# Reading a minibinder interface, side chain by side chain

The surface this binder covers is mostly helical, with patches of aromatic and aliphatic side chains bordered by loops and charged residues. It belongs to a Retrotransposon Copia-like N-terminal domain-containing protein from Triticinae, and the sequence may be just one domain.

Target: MSSSSSTVQASLGQVAEKLTRTNYVLWRAQVTPQLRGAGFFGYVDGTMPEPVKFLTTKDKDGKEEKTPNPLHPIWFREGQQVLGYLLNTLTKEVLVQVTSIA

The starting binder has 94 residues and meets the target with two helices: KKKKKKEEEEEEEEEEEEEEEALQMKMLYKLLEVFESFAKDILEELKEEKKKSGSSSDDDDEEEKEALTMLKAELQMIEYEKRRYKRRLEESNQ

A model of the two together, with the target as the first chain:
């Protein structure tokens, strides 16, 4: 079963035209406010804080415990979804630049 | 300070996740480079049109000044965005 439904995809709309060299201003005007309004722009500009991967706590005896931080995989998955959204708005010529030709 | 065997298995999974995270950041940084390139191209086109325009049209001059100002601000924002990702990429390589 497809499980591609996500909060990021539900919050972001399509663009009128995929990004090209000549339509950047229009494309950016459609994409940036949606990302800011949905609260996802921090994944694009690098300001979304990365949670620690493990929580370190001490019990009553002062012994350290490491447990996985459940916020970290959510952060990674949301960043991947924002990246995927942006890549889907690019023409192939632009996509090649982002993914490198090699 | 030495890891247990169970911690070693967790480290290997963590290293694979870090590689995927670094790829995500590299692609987002590359995307910002593309934005910068396109914005610079449009800015240069507007500057060339302004040089070729010898007319004294007041309305056209104000619209061109506003567009130039918006693109310069856009480029400054992109430069800021790139610096944050570059710093994060350098920290993840440490």
């Amino acid at each position: 079963m497809s499980s591609s439904s996500s909060t990021v995809q539900a919050s972001l709309g399509q663009v009128a035209e995929k990004l090209t060299r000549t339509n950047y201003v229009l494309w950016r005007a459609q994409v940036t406010p949606q990302l800011r309004g949905a609260g996802f722009f921090g994944y694009v500009d690098g300001t979304m804080p990365e949670p620690v991967k493990f929580l370190t706590t001490k019990d009553k005896d002062g012994k350290e415990e490491k447990t996985p931080n459940p916020l970290h995989p959510i952060w990674f998955r949301e960043g991947q979804q924002v990246l995927g959204y942006l890549l889907n708005t690019l023409t192939k010529e632009v996509l090649v630049q982002v993914t490198s030709i090699a | 300070k030495k890891k247990k065997k169970k911690e070693e298995e967790e480290e290997e999974e963590e290293e694979e996740e870090e590689e995927e995270e670094a790829l995500q950041m590299k692609m987002l940084y590359k995307l910002l480079e593309v934005f910068e390139s396109f914005a610079k191209d449009i800015l240069e086109e507007l500057k060339e049109e302004k040089k070729k325009s010898g007319s004294s049209s007041d309305d056209d001059d104000e619209e061109e000044k506003e567009a130039l100002t918006m693109l310069k601000a856009e480029l400054q924002m992109i430069e800021y965005e790139k610096r944050r990702y570059k710093r994060r990429l350098e920290e993840s390589n440490q």

All structures and binding effects here are computed, and none is measured. Each variant changes the current lead, initially this starting binder, and is compared with it.

## 1. What happens with F38W and I78V?

Binder Phe38 rests against target Leu19, Thr20, Arg21, Tyr24 and Val94, while Ile78 grazes target Tyr24 and Arg28.

Prediction: The variant is expected to be a weaker binder. Trp38 keeps the same partners, but neighboring Ala39 loses target Tyr24. The larger ring may shift the helix, though I78V could also contribute.

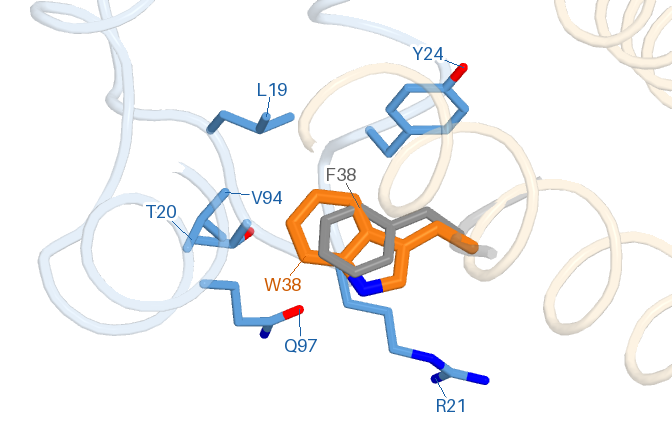
F38W near target Arg21, Tyr24 and Val94, with the old side chain gray, the new one orange and target residues blue. Only one of the repeated predictions is pictured each time, with dashes for its possible hydrogen bonds; the text follows the consensus of the predictions, so the two can differ.

## 2. How do L71V and M77F fare?

Binder Leu71 only brushes target Val25, as Met77 does target Arg36.

Prediction: The changes are predicted to be tolerated, without improving on the lead. Neither new residue makes steady contact, suggesting that both positions are peripheral.

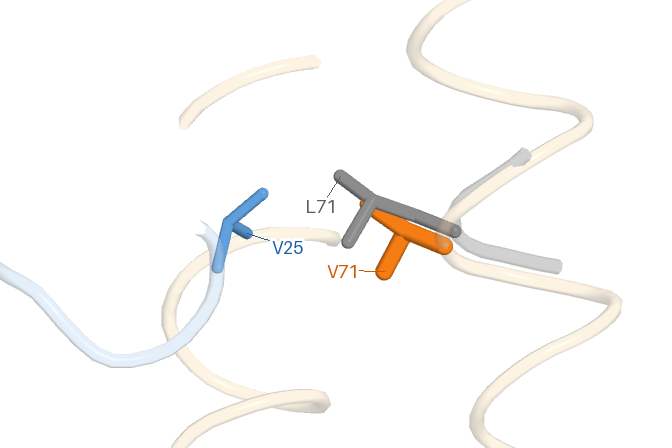
L71V beside target Val25.

## 3. What about E21D and K30E?

Binder Glu21 forms a salt bridge with target Lys53, near Glu50 and Phe76. Lys30 lies against target Gln97 and Val98.

Prediction: Predicted binding is about the same. Asp21 keeps the salt bridge and trades target Phe76 for a hydrogen bond to His72. Glu30 still touches target Val98, so a positive charge seems unnecessary there.

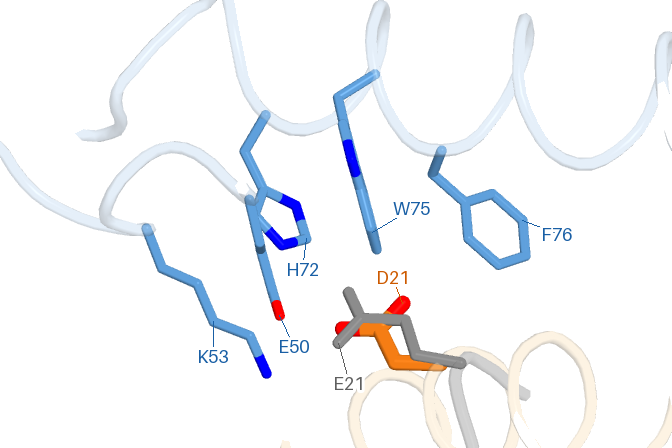
E21D among target Glu50, Lys53, His72 and Phe76.

## 4. What do F38A and R84Q do?

Binder Phe38 spans the target patch around Tyr24. Arg84 hydrogen-bonds to the backbone of target Asp45 and touches Thr47.

Prediction: Affinity is expected to stay much the same. Ala38 retains only target Tyr24, and Gln84 loses the hydrogen bond. Binder Val34 gains target Val98, but the contacts do not readily explain such tolerance.

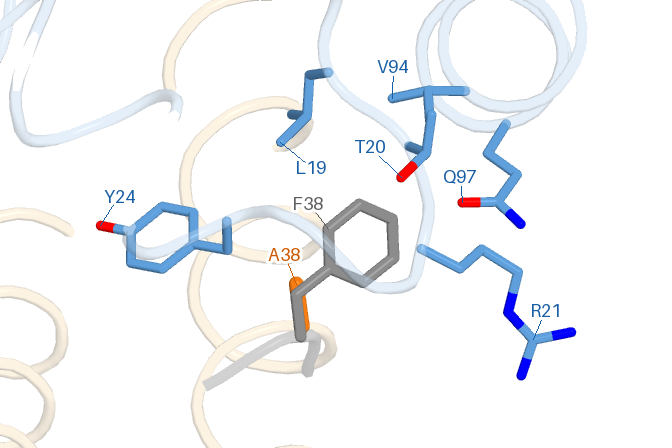
F38A near target Leu19, Arg21, Tyr24 and Val94.

## 5. Where do L32K and Y85P lead?

Binder Leu32 skims target Val44. Tyr85 hydrogen-bonds to the backbone of target Tyr43 and leans on Val44 and Gly46.

Prediction: This pair is expected to reduce affinity. Lys32 reaches target Asp45, but Pro85 makes no steady contact. Losing the tyrosine, and perhaps distorting the second helix with proline, could account for the drop.

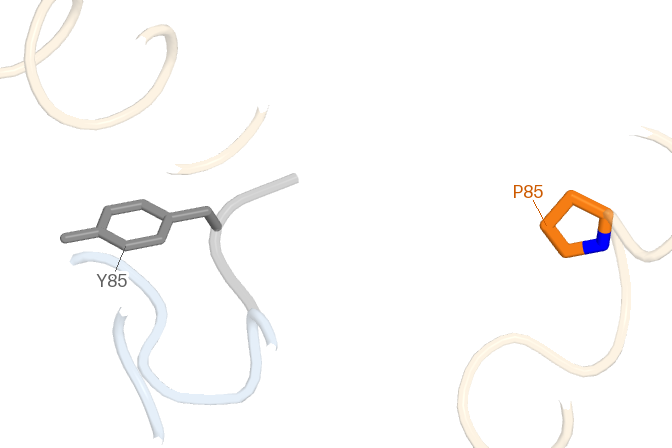
Y85P, with the old binder laid onto the new pose and no target residue near enough to draw.

## 6. What follows from A39Y and I78P?

Binder Ala39 sits against target Tyr24, which Ile78 also grazes.

Prediction: The variant is far less likely to bind, by the model, and has no reliable placement on the target. Tyrosine may overfill the alanine's space, proline may disrupt its helix, or both.

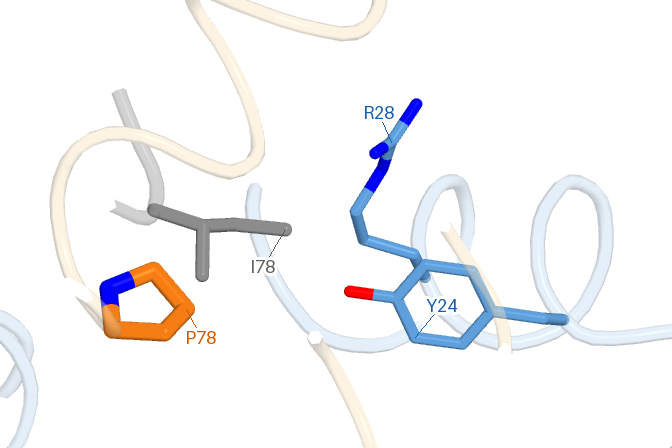
I78P near target Tyr24 and Arg28.

## 7. How do L32R and F38V compare?

Binder Leu32 lies at the edge of target Val44, and Phe38 covers the patch around target Tyr24.

Prediction: Predicted binding is weaker. Arg32 hydrogen-bonds to the backbone of target Val44, while Val38 touches only target Arg21. Lost ring contacts alone are a poor explanation, since the alanine variant was tolerated, so Arg32 may share responsibility.

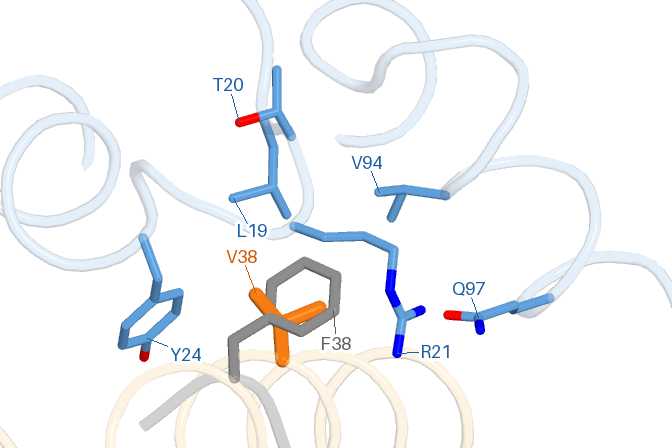
F38V near target Arg21, Tyr24 and Val94.

## 8. What happens with F38E and D41W?

Binder Phe38 and Asp41 both meet target Arg21, the aspartate through a salt bridge.

Prediction: The changes are predicted to be severely damaging, leaving no dependable model of the complex. Together they put charge on a partly hydrophobic patch and remove the salt bridge's acid, either of which could hurt.

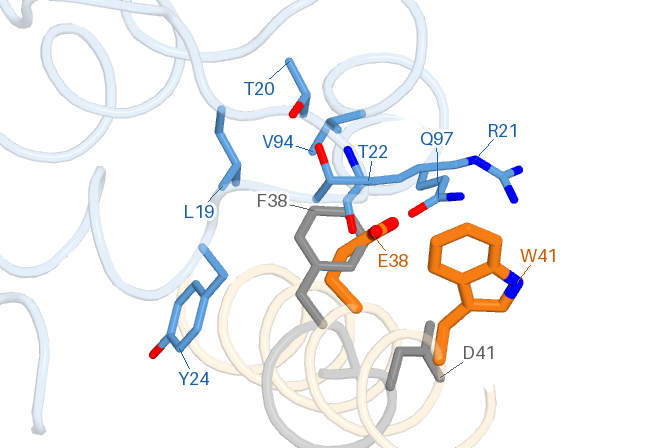
F38E and D41W around target Arg21, Thr22 and Tyr24.

## 9. What about A39W and Y85S?

Binder Ala39 touches target Tyr24, while Tyr85 lies along target Tyr43, Val44 and Gly46.

Prediction: A much weaker binder is expected, with no trustworthy pose. Crowding at position 39 and loss of the ring at 85 both fit earlier variants, but cannot be separated here.

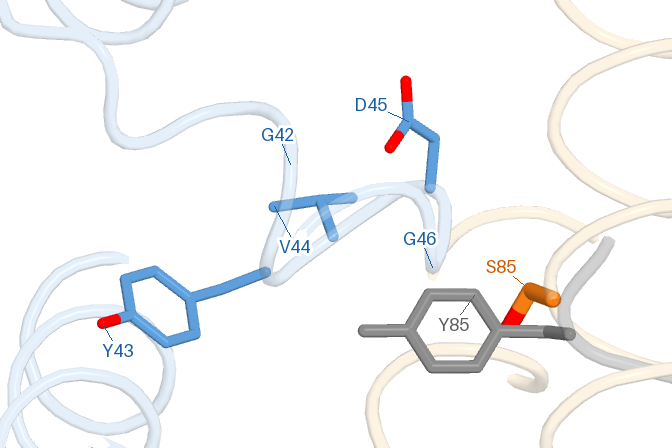
Y85S beside the target stretch from Gly42 to Gly46.

## 10. How do I78L and E81K fare?

Binder Ile78 is marginal to the interface. Glu81 presses against target Asp45, bringing like charges together.

Prediction: Little change in affinity is expected. Lys81 touches target Asp45 without forming a salt bridge, and binder Gln24 and Arg88 each lose a hydrogen bond to the target backbone. These losses may offset any relief from repulsion.

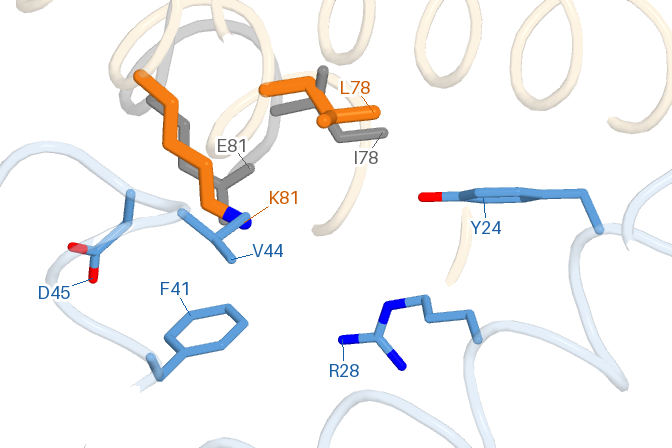
I78L and E81K near target Tyr24, Arg28 and Asp45.

## 11. What do M27E and S37Q do?

Binder Met27 nestles against target Leu83, Leu87 and Val98. Ser37 just reaches target Arg21.

Prediction: Predicted binding is far weaker, and the pose is uncertain. Burying a carboxylate among hydrophobic side chains seems the likelier cause, although S37Q is not tested alone.

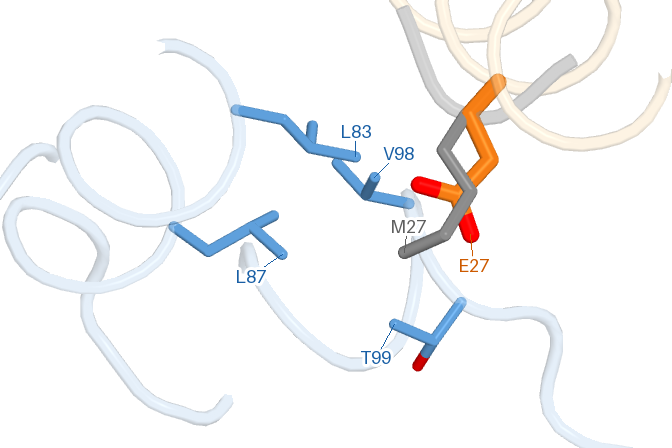
M27E near target Leu83, Leu87 and Val98, with the variant laid onto the earlier design's pose.

## 12. Where do F35L and R88K lead?

Binder Phe35 contacts target Leu19, Tyr24, Trp27 and Arg28. Arg88 hydrogen-bonds to the backbone of target Gly46.

Prediction: The pair is expected to enhance affinity, and this variant becomes the current lead. Leu35 keeps target Tyr24 and Trp27, Lys88 keeps the hydrogen bond, and binder Tyr85 adds bonds to the backbone of target Val44 and Gly46. Smaller side chains may let the helices settle better.

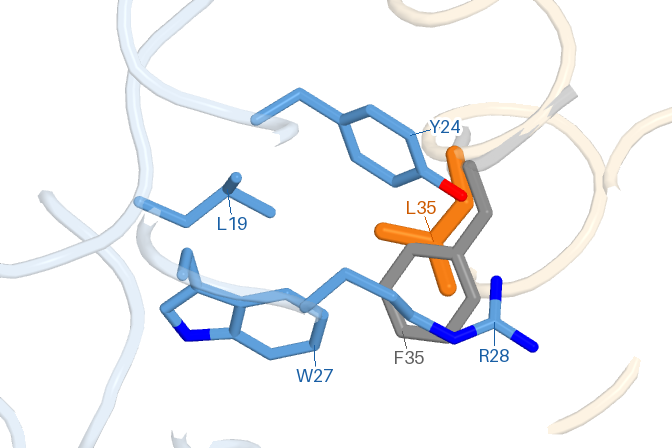
F35L among target Leu19, Tyr24, Trp27 and Arg28.

## 13. What follows from K30E and E74L?

Binder Lys30 now touches target Gln97, Val98 and Ile101, while Glu74 hydrogen-bonds to target Tyr24.

Prediction: Binding is much less likely, by the model, and no convincing pose emerges. K30E was tolerated on the earlier lead, so suspicion falls on Leu74, which cannot make that hydrogen bond.

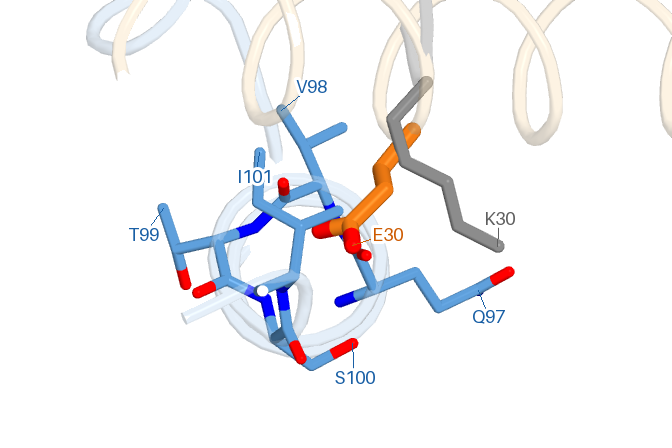
K30E near target Gln97, Val98 and Ile101, with the variant laid onto the earlier design's pose.

## 14. How do K30S and E81K compare?

Binder Lys30 lies by the target's C-terminal end, and Glu81 faces target Asp45.

Prediction: This combination is expected to reduce affinity. Ser30 hydrogen-bonds to the backbone of target Ala102, and Lys81 still touches target Asp45. Binder Gln24 loses its hold on target Gln80 and Leu83, which may matter, but neither change is clearly responsible.

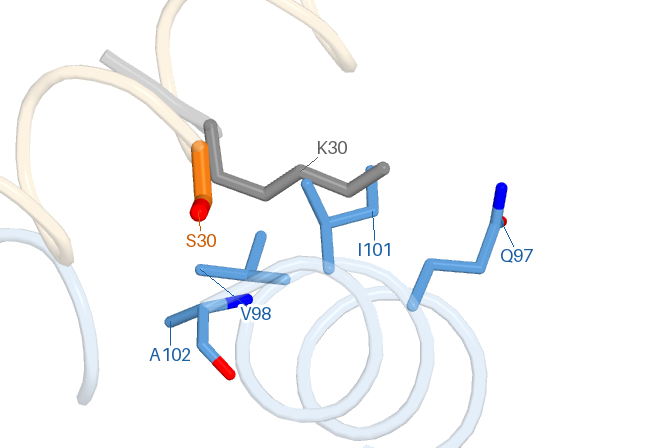
K30S near target Val98, Ile101 and Ala102.

## 15. What happens with L32H and E81A?

Binder Leu32 makes only glancing contact with target Val44, and Glu81 sits close to the like-charged target Asp45.

Prediction: The changes are predicted to be advantageous, and both enter the current lead. His32 rests on target Val44, while Ala81 touches target Asp45 without repelling it. Both may help, though charge relief alone is doubtful because neither Lys81 variant improved.

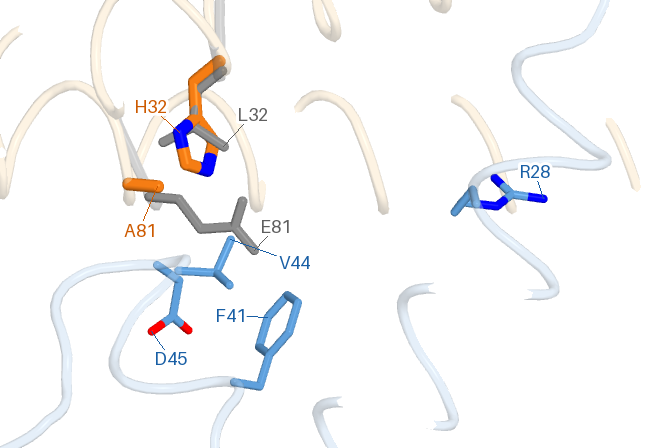
L32H and E81A near target Val44 and Asp45.

## 16. What about Q24R and V34I?

Binder Gln24 touches target Gly79 and Leu83 and hydrogen-bonds to Gln80. Val34 meets target Gln97.

Prediction: The variant is expected to be a stronger binder and takes over as the current lead. Arg24 hydrogen-bonds to the backbone of target Tyr43 while keeping Gly79 and Leu83, and Ile34 adds target Val94. Extra reach at either position could explain the gain.

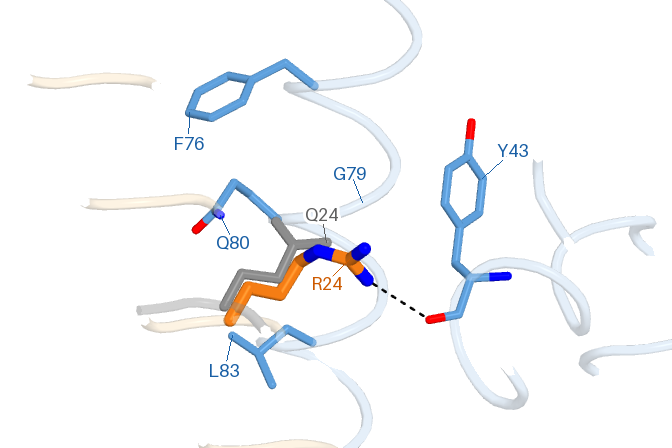
Q24R among target Tyr43, Gly79, Gln80 and Leu83.

## 17. How do E18D and K30A fare?

Binder Glu18 forms a salt bridge with target Lys53. Lys30 contacts target Gln97, Val98 and Ile101.

Prediction: Predicted binding is essentially unchanged, so the lead stays. Asp18 preserves the salt bridge, and Ala30 touches target Val98, Ile101 and Ala102, suggesting that lysine's length is dispensable here.

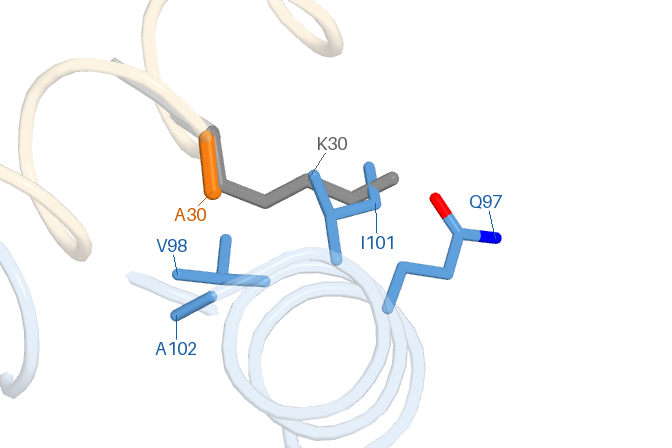
K30A near target Val98, Ile101 and Ala102.

## What this target wants

The best design comes from variant 16 and carries Q24R, L32H, V34I, F35L, E81A and R88K. Its interface is confidently modelled, and its predicted binding is far stronger than the starting binder's.

Final sequence: KKKKKKEEEEEEEEEEEEEEEALRMKMLYKLHEILESFAKDILEELKEEKKKSGSSSDDDDEEEKEALTMLKAELQMIEYAKRRYKRKLEESNQ

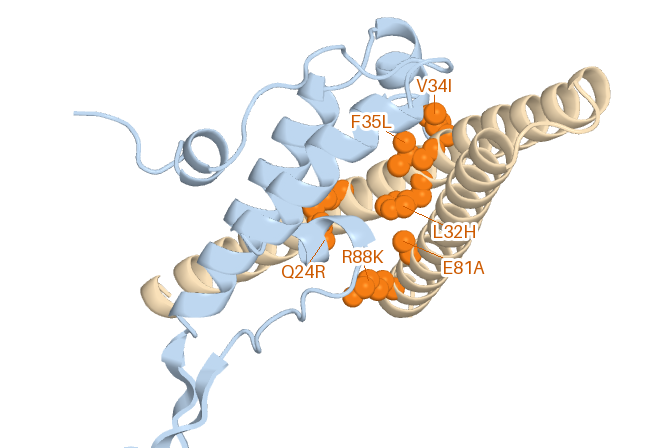
The final complex, with the target pale blue, the binder pale orange and side chains that differ from the start as orange spheres.

The predictions favor a hydrophobic face on the first helix. Binder Met27, Leu28 and Leu31 cover the target patch containing Leu83, Leu86 and Val98, while Ile34, Leu35, Phe38 and a small Ala39 extend across target Val94, Trp27 and Tyr24. Alanine can be tolerated at binder position 38, and position 30 accepts several side chains in some combinations.

Around that face, the predictions favor hydrogen-bond donors that reach the target backbone from Tyr43 to Gly46: binder Arg24, Tyr85 and Lys88. They also favor His32 with a small, neutral residue at 81, and keeping binder Glu74 and Asp41 opposite target Tyr24 and Arg21.

Because the changes come in pairs, the cautions are inferences: avoid acids at binder positions 27 and 38, large rings at 39, long basic side chains at 32, proline in the second helix, and losing Glu74 or Tyr85.